Shaping a minibinder for a DOMON-like protein

The target is a DOMON-like domain-containing protein from Sphingomonas, possibly a single domain of it. Its site is a stretch of beta sheet and nearby loops, where hydrophobic side chains lie among polar and charged ones.

Target sequence: MRGGKRHAIATAMTLLVRHPDTPPGAIHAVDGEIVRIDGGVIATFRAIGRIDELVVPDPAAPERTDDLWRHTCFELFVQGEGSAYREFNLSPSTQWAAYEFDAHRAGMREALADVDIECSRDSSGLSLIATVRSEIPNPAHVALTAVIEERDGQLRYWALAFAPGAPDFHAEATRAMFLDGVDGQ

The binder has 66 residues and meets the target mainly through four strands.

Starting sequence: MRYRLLSEEEAREILREAGIDLDEELPLFFSEEIEVRGRTYKVLIIYDDKNGKPKALNVLEREENR

Predicted starting complex, target first:
């Protein structure tokens, strides 16, 4: 029984689903959440399971880096105007990437962003918090996704939702979360 | 919901008022929403797996709470 100044509230973390084209593994749950702050968002992710089977990129200098998705990587997609969108790749190494697209996988170029990542782990899980300072539309549809690499050499794809067919984090259907802002949505 | 990210000094004051002791054994990832003096805060803390000290200390004040 608790008293005093604090009242605990249920977590806002949302479960991701594993794409059925990828097999079950030692990581049995992935969840995430996103909150809007001034100048950007904070995205939080957890991978839960036998961490000793998870392949975690080694720590590296925090900097923009391509191809992070080839290994364990968390990602944020943000719908823009029309078919445009941005992709943020968030590595446990603290490396990151930000891209913007004119349409599905088209017109890719670096997006302006400043990203700060902290990551920690124990025997039951890995947690990552990313502060992403970038222009984020208000309101916005977003996707939270993860590439989970395990020692069996297979990548597993997790997202809030998937379009029919093969895993495709870039599909509009994956942007299943609505991020509203202070200005009334 | 929009939040204001508190400075480290502000964050530590809110945590102290809430009775959250950063030097006590907490989960490696600590996530709670709390109320202090009628305002709602989201607390997100990651501890360093090697020394048990805070690695990320985010206290977020909910801007619609008055």
């Amino acid at each position: 029984m608790r008293g005093g100044k604090r009242h605990a509230i249920a977590t806002a973390m949302t479960l991701l689903v594993r794409h059925p084209d990828t097999p079950p593994g030692a990581i049995h749950a992935v969840d995430g959440e996103i909150v809007r702050i001034d100048g950007g968002v904070i995205a939080t992710f957890r991978a839960i399971g036998r961490i000793d089977e998870l392949v975690v990129p080694d720590p590296a200098a925090p900097e923009r880096t391509d191809d992070l998705w080839r290994h364990t990587c968390f990602e944020l997609f943000v719908q823009g105007e029309g078919s445009a969108y941005r992709e943020f790749n968030l590595s446990p190494s603290t490396q990151w990437a930000a891209y913007e697209f004119d349409a599905h996988r088209a017109g890719m170029r670096e997006a302006l962003a400043d990203v700060d990542i902290e990551c920690s782990r124990d025997s039951s899980g890995l947690s990552l918090i990313a502060t992403v300072r970038s222009e984020i539309p208000n309101p916005a549809h977003v996707a939270l996704t993860a590439v989970i690499e395990e020692r069996d050499g297979q990548l597993r794809y997790w997202a809030l939702a998937f379009a029919p067919g093969a895993p495709d984090f870039h599909a509009e259907a994956t942007r299943a979360m609505f991020l509203d802002g202070v200005d009334g949505q | 919901m929009r939040y204001r990210l508190l400075s480290e000094e502000e964050a530590r004051e809110i945590l102290r008022e809430a009775g959250i002791d950063l030097d006590e054994e907490l989960p490696l990832f600590f996530s709670e929403e709390i109320e202090v003096r009628g305002r709602t805060y989201k607390v997100l803390i990651i501890y360093d797996d090697k020394n048990g000290k805070p690695k990320a200390l985010n206290v977020l004040e909910r801007e619609e709470n008055r």

All structures and binding outcomes here are computed predictions, not laboratory measurements. Each candidate makes one or more replacements in the best design so far, called the incumbent. Replacements always refer to the binder.

Q: Binder Leu60, in strand 4, rests against target Ile42. What does L60V do?

A: It is predicted to weaken binding, so the starting design stays. The candidate cannot be placed reliably on the target, leaving no new contacts to read. Valine is a carbon shorter and may simply reach Ile42 less well.

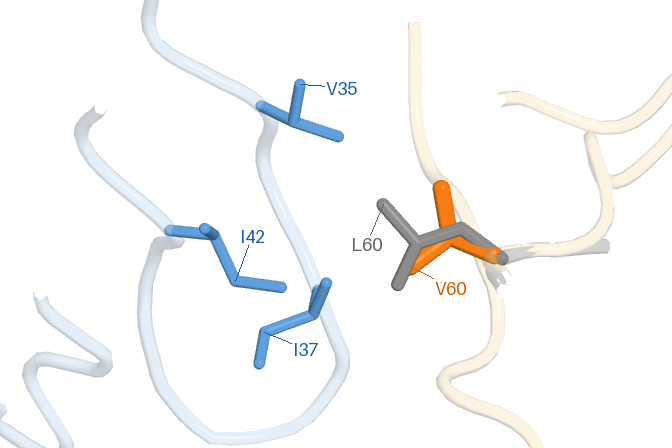
L60V near target Val35, Ile37 and Ile42, with the old side chain gray, the new one orange and target residues blue. Only one of the repeated predictions is pictured each time, with dashes for its possible hydrogen bonds; the text goes by what most predictions agree on, which may be fewer bonds.

Q: Binder Glu33, in strand 2, lies against target Ile9, while Asn58, in strand 4, grazes target Ile42 and Ile129. How does E33M+N58K fare?

A: The pair is predicted to strengthen binding greatly, and this candidate becomes the incumbent. Met33 contacts target Ile9 and Thr11 and forms a backbone hydrogen bond with Ile9, while binder Glu35 forms another with target His7. Lys58 lightly touches target Asp116, Ile129 and Thr131. Better backbone pairing may help, as may a positive charge near an acidic residue, but neither replacement can take the credit alone.

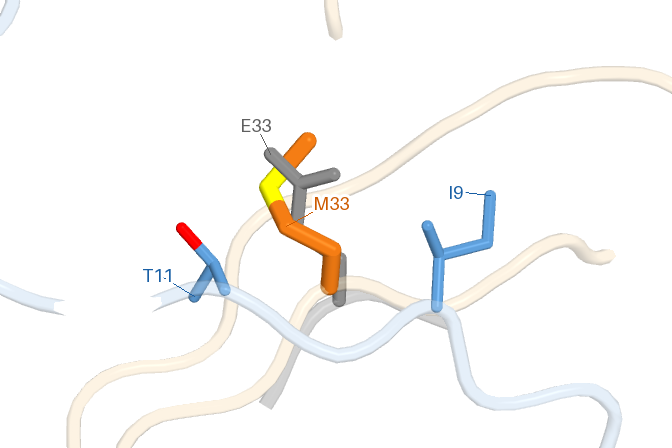
E33M beside target Ile9 and Thr11.

Q: Binder Ala18, in the helix, contacts target Arg6. Loop residue Glu24 and strand 2 residue Phe30 have no lasting partner on the target. What comes of A18L+E24P+F30L?

A: Predicted binding weakens, and the candidate is dropped. None of the new side chains holds a target contact. Some contacts appear elsewhere, but binder Glu35 loses its bond to target His7 and binder Leu28 leaves target Ser120 and Arg121. The responsible replacement is unclear.

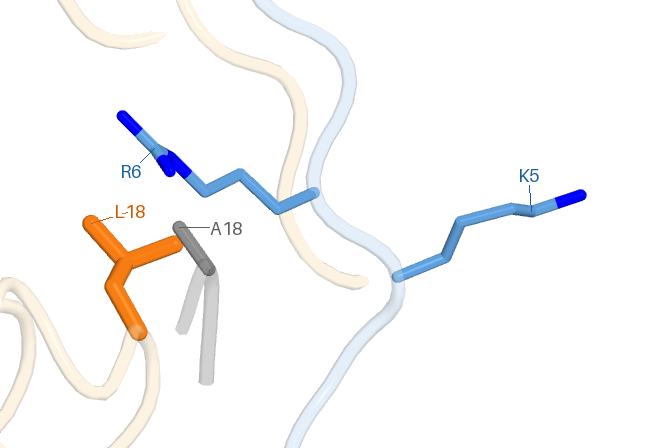
A18L with target Lys5 and Arg6.

Q: Binder Tyr3, in strand 1, sits on target Val35 and pairs its backbone with target Arg36. Binder Glu25, in a loop, has no regular contact, and Lys58 brushes target Asp116, Ile129 and Thr131. What about Y3Q+E25L+K58N?

A: This set is predicted to weaken binding sharply, so the incumbent stands. No dependable bound arrangement emerges. Losing the aromatic ring or the lysine's charge could matter, but this candidate cannot separate the causes.

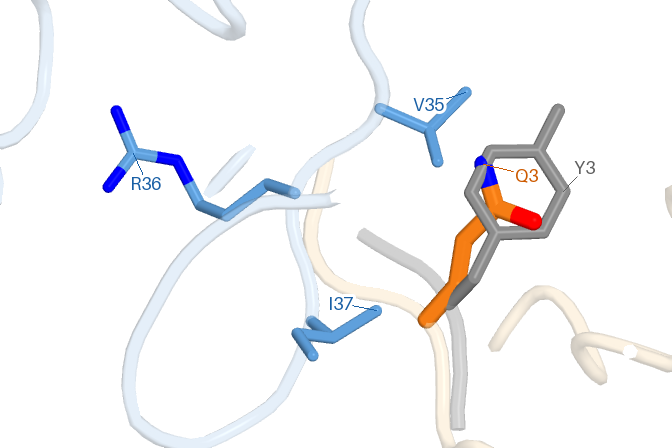
Y3Q beside target Val35, Arg36 and Ile37.

Q: In the binder's loops, Asp49 skims target Ser120 and Arg121, Asn65 skims target Val182 and Asp183, and Glu24 has no partner. Does E24Q+D49N+N65M change anything?

A: Predicted binding is about level, and nothing is carried forward. Asn49 hydrogen bonds to the backbone of target Arg121, and Met65 leans on target Asp183. Such loop contacts may gain about as much as they cost in lost mobility and hydration.

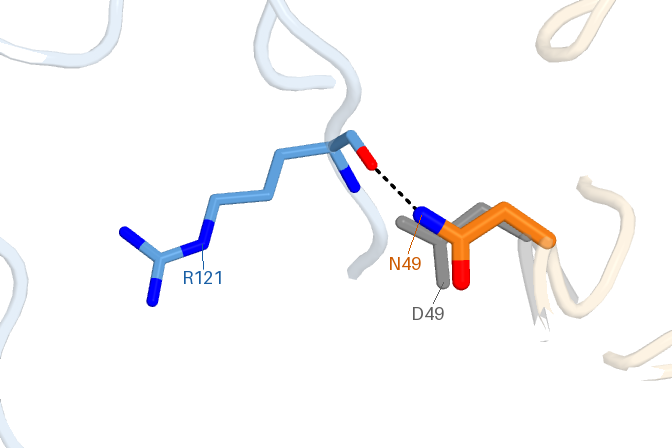
D49N next to target Arg121.

Q: What does Y3Q do alone, given that binder Tyr3 touches target Val35 and bonds to the backbone of target Arg36?

A: It is enough to weaken predicted binding severely, and Tyr3 stays. Gln3 still touches Val35, but the backbone bond disappears and binder Lys42 loses its own contact with Val35. The ring probably helps hold strand 1 in position to pair with the target. A side chain can matter to a hydrogen bond it does not itself make.

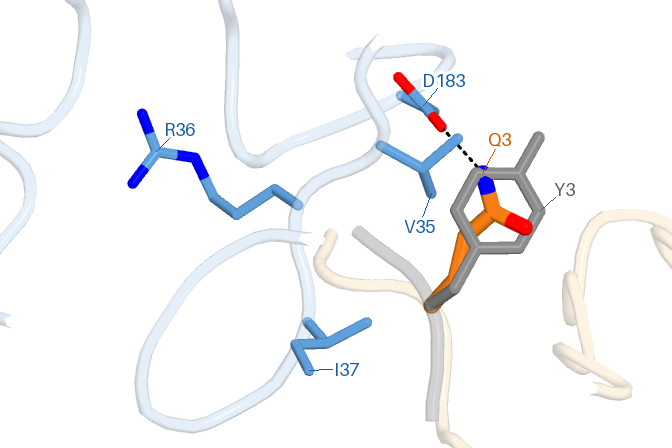
Y3Q among target Val35, Arg36, Ile37 and Asp183.

Q: Binder Ile34, in strand 2, just reaches target Arg6, His7 and Ala8, while binder Glu24 remains unengaged. Where does E24A+I34L lead?

A: Modelled binding hardly moves, so the incumbent remains. Leu34 settles more closely against target Arg6 and Ala8, and Ala24 finds no partner. The two similar hydrophobic side chains appear to serve equally well at position 34.

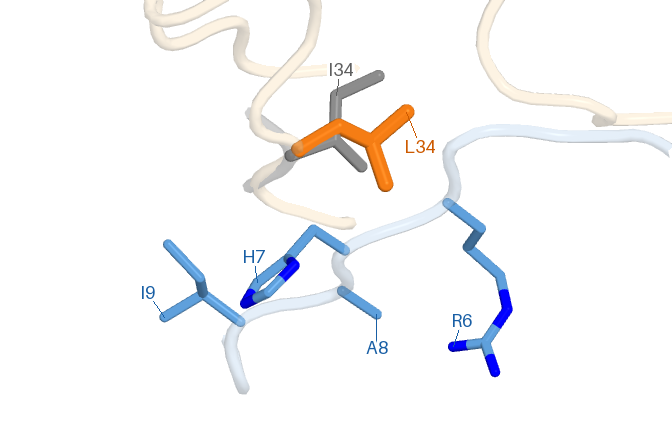
I34L alongside target Arg6, His7, Ala8 and Ile9.

Q: Binder Ile46, in strand 3, nestles against target Ser120, Ser127, Leu128 and Ile129. Binder Leu5, in strand 1, grazes target Ile42 and Arg133, and Glu24 is free. How does L5M+E24R+I46F turn out?

A: Binding is predicted to weaken greatly, and the candidate is discarded. Phe46 keeps the old neighbours and adds target Glu118 and Cys119, while Met5 and Arg24 behave like their predecessors. The longer contact list does not explain the loss. A rigid ring may be too bulky here, though I46F is not tested alone.

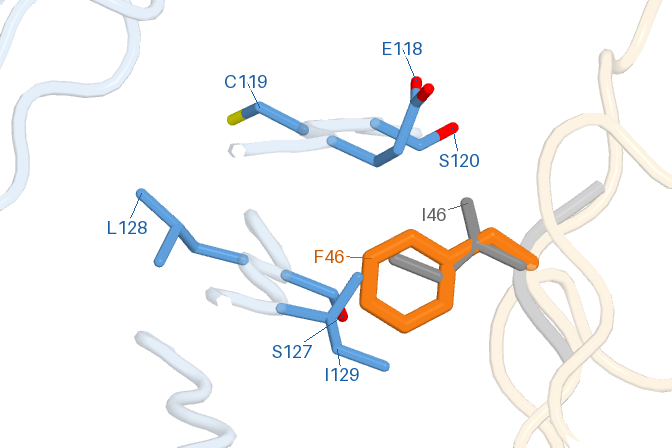
I46F against target Glu118, Cys119, Ser120, Ser127, Leu128 and Ile129.

Q: Neither binder Glu24 nor Phe30 keeps in touch with the target. What follows from E24K+F30I?

A: The prediction is essentially unchanged, and so is the incumbent. Neither new residue engages the target, although binder Asp49 now touches target Arg121. Even reversing the charge at position 24 seems tolerated, probably because it lies outside the main interface.

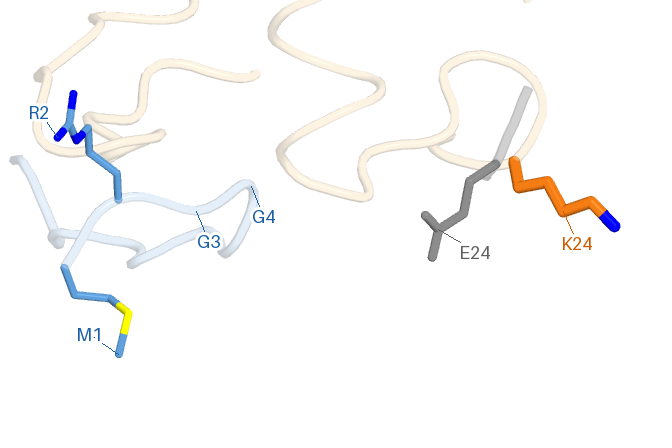
E24K with target Met1, Arg2, Gly3 and Gly4.

Q: Binder Leu28, in the loop before strand 2, lies across target Ser120, Arg121 and Asp122. What is the effect of L28P?

A: Proline is predicted to strengthen binding and joins the incumbent. Pro28 retains only the Asp122 contact. Binder Asp49 gains contact with target Arg121, while binder Glu35 loses its bond to target His7. These shifts offer no clear explanation, but proline restricts the backbone and may hold the loop in a shape suited to binding.

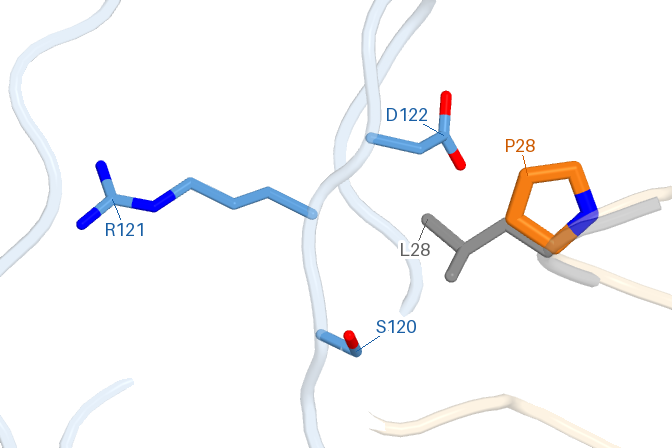
L28P near target Ser120, Arg121 and Asp122.

Q: Binder Phe30 now brushes target Arg6, and Ile46 rests on target Glu118, Cys119 and Ile129. What happens with F30I+I46L?

A: Computed binding holds steady, and neither replacement is kept. Ile30 has no lasting contact. Leu46 touches target Glu118, Cys119, Ser120 and Ser127, while binder Leu44 takes up target Ile129. Position 46 apparently accepts another aliphatic side chain of the same size.

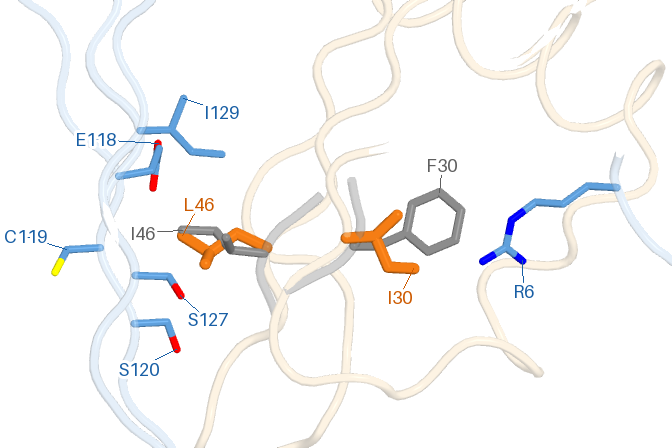
F30I+I46L with target Arg6, Glu118, Cys119, Ser120, Ser127 and Ile129.

Q: Binder Ile20, in a loop, presses on target Arg6, which binder Phe30 only skims. How does I20F+F30G do?

A: A large weakening of binding is predicted, leaving the incumbent in place. Phe20 still meets Arg6, Gly30 has no partner, and binder Pro28 loses target Asp122. Glycine is flexible and a poor strand former, so it may loosen strand 2 and the preceding loop. The added bulk at position 20 could also contribute.

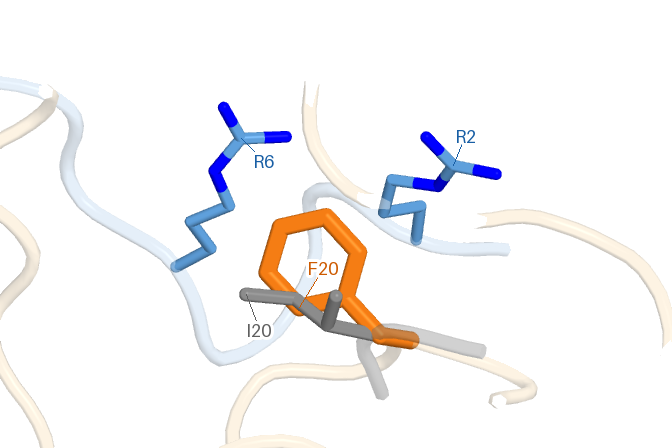
I20F beside target Arg2 and Arg6.

Q: Binder Ala56, in strand 4, sits against target Glu118. What does A56K bring?

A: It is predicted to weaken binding by a wide margin, so alanine stays. Lys56 touches Glu118 without forming a salt bridge. Binder Leu44 and Lys58 gain contacts, while binder Leu5 loses target Ile42. The space may be too tight for lysine, however attractive the opposite charges look.

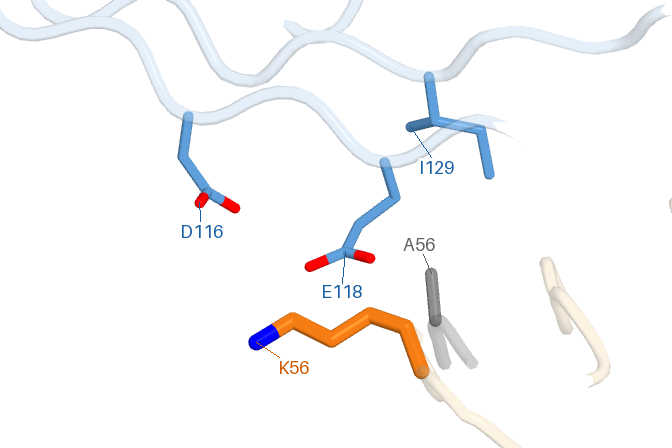
A56K near target Asp116, Glu118 and Ile129.

Q: Binder Met33 now only grazes target Ile9. Binder Asp49 has a backbone hydrogen bond to target Ser120 and a salt bridge with target Arg121, while Pro54, in strand 4, has no regular contact. What results from M33E+D49Q+P54L?

A: Together they strengthen predicted binding, and all three enter the incumbent. The restored Glu33 pairs its backbone with target Ile9 and touches target Thr11, so that pairing does not require methionine. Gln49 and Leu54 hold no target contacts. Elsewhere, binder Ser31 bonds to target Glu33 and binder Leu44 meets target Ile129, though hydrogen bonds to target Cys119 and Ser120 vanish. The sheet may be seated better overall, but no single replacement can be credited.

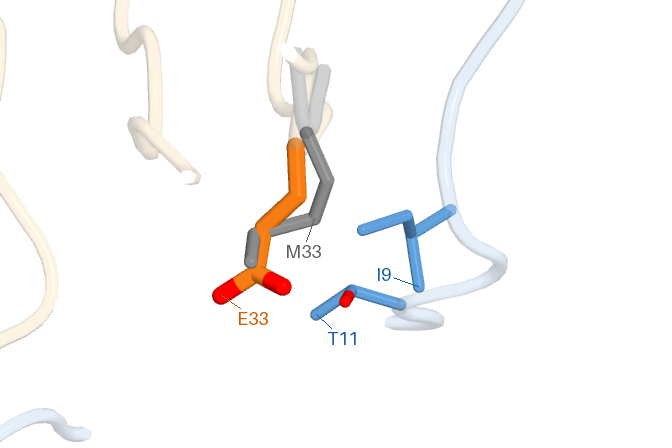
M33E beside target Ile9 and Thr11.

Q: Binder Lys42, in strand 3, forms a salt bridge with target Glu33 and touches target Val35. Binder Tyr3 engages target Val35 and Arg36, and Glu64, in the binder's tail, is free. How does Y3F+K42E+E64H compare?

A: Binding is expected to weaken, and the candidate is set aside. Phe3 preserves tyrosine's contacts, and His64 stays unengaged. Glu42 puts a negative charge beside target Glu33, and binder Ser31 and Leu44 lose their contacts. Repulsion in place of a salt bridge is the likeliest cause, although K42E is not isolated.

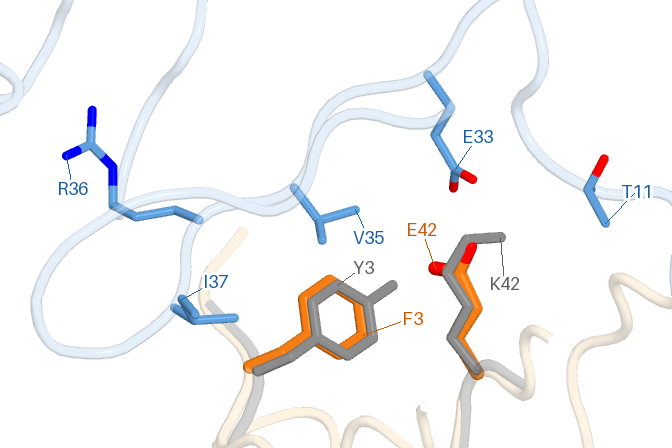
Y3F+K42E with target Thr11, Glu33, Val35, Arg36 and Ile37.

Q: Binder Glu24 now makes glancing contact with target Met1. What does E24D do?

A: Predicted binding stays much the same, and Glu24 is retained. The shorter Asp24 has no persistent contact, and binder Arg2 comes near the similarly charged target Arg36. Position 24 again seems to matter little.

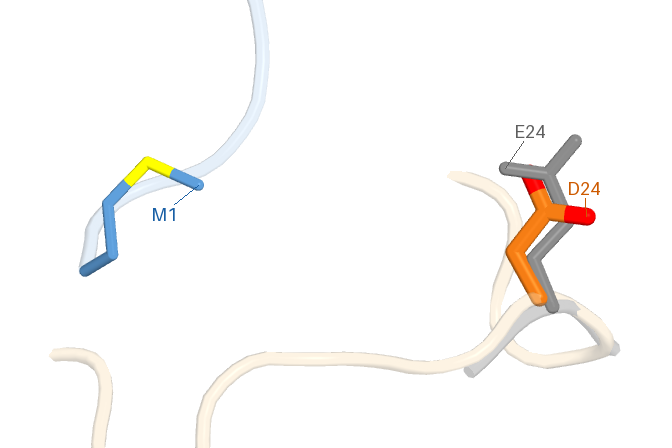
E24D with target Met1.

The best design overall is the incumbent produced by M33E+D49Q+P54L. With position 33 back to glutamate, it differs from the start by L28P+D49Q+P54L+N58K. It is predicted to bind far more strongly than the starting design, and its interface is modelled with confidence.

Final sequence: MRYRLLSEEEAREILREAGIDLDEELPPFFSEEIEVRGRTYKVLIIYDQKNGKLKALKVLEREENR

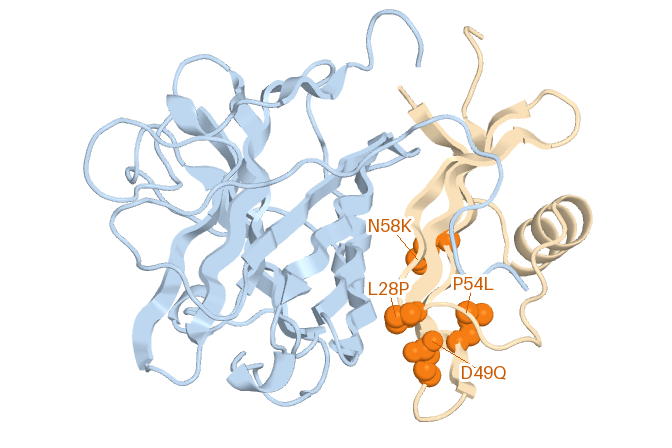
The final complex, with the target pale blue, the binder pale orange and side chains that differ from the start as orange spheres.

The predictions favor a binder that pairs its backbone with target Arg36 and Ile9, through positions 3 and 33. They prefer an aromatic ring at 3 over target Val35, a medium aliphatic side chain at 46 near target Ser127 and Ile129, and leucine over valine at 60 against target Ile42. They also favor proline at 28 and a small residue at 56. Binder Phe29 contacts target Met13, Thr44, Arg46 and Ser127, but is never varied.

Positive charge appears useful where it can form a salt bridge, as binder Lys42 does with target Glu33 and binder Lys58 does with target Glu118 in the final model. Position 24 tolerates varied side chains. The clearest things to avoid are glutamine at 3, lysine at 56 and valine at 60. With less certainty, since each comes with other replacements, the predictions also disfavor glycine at 30, a negative charge at 42 and a bulky ring at 46.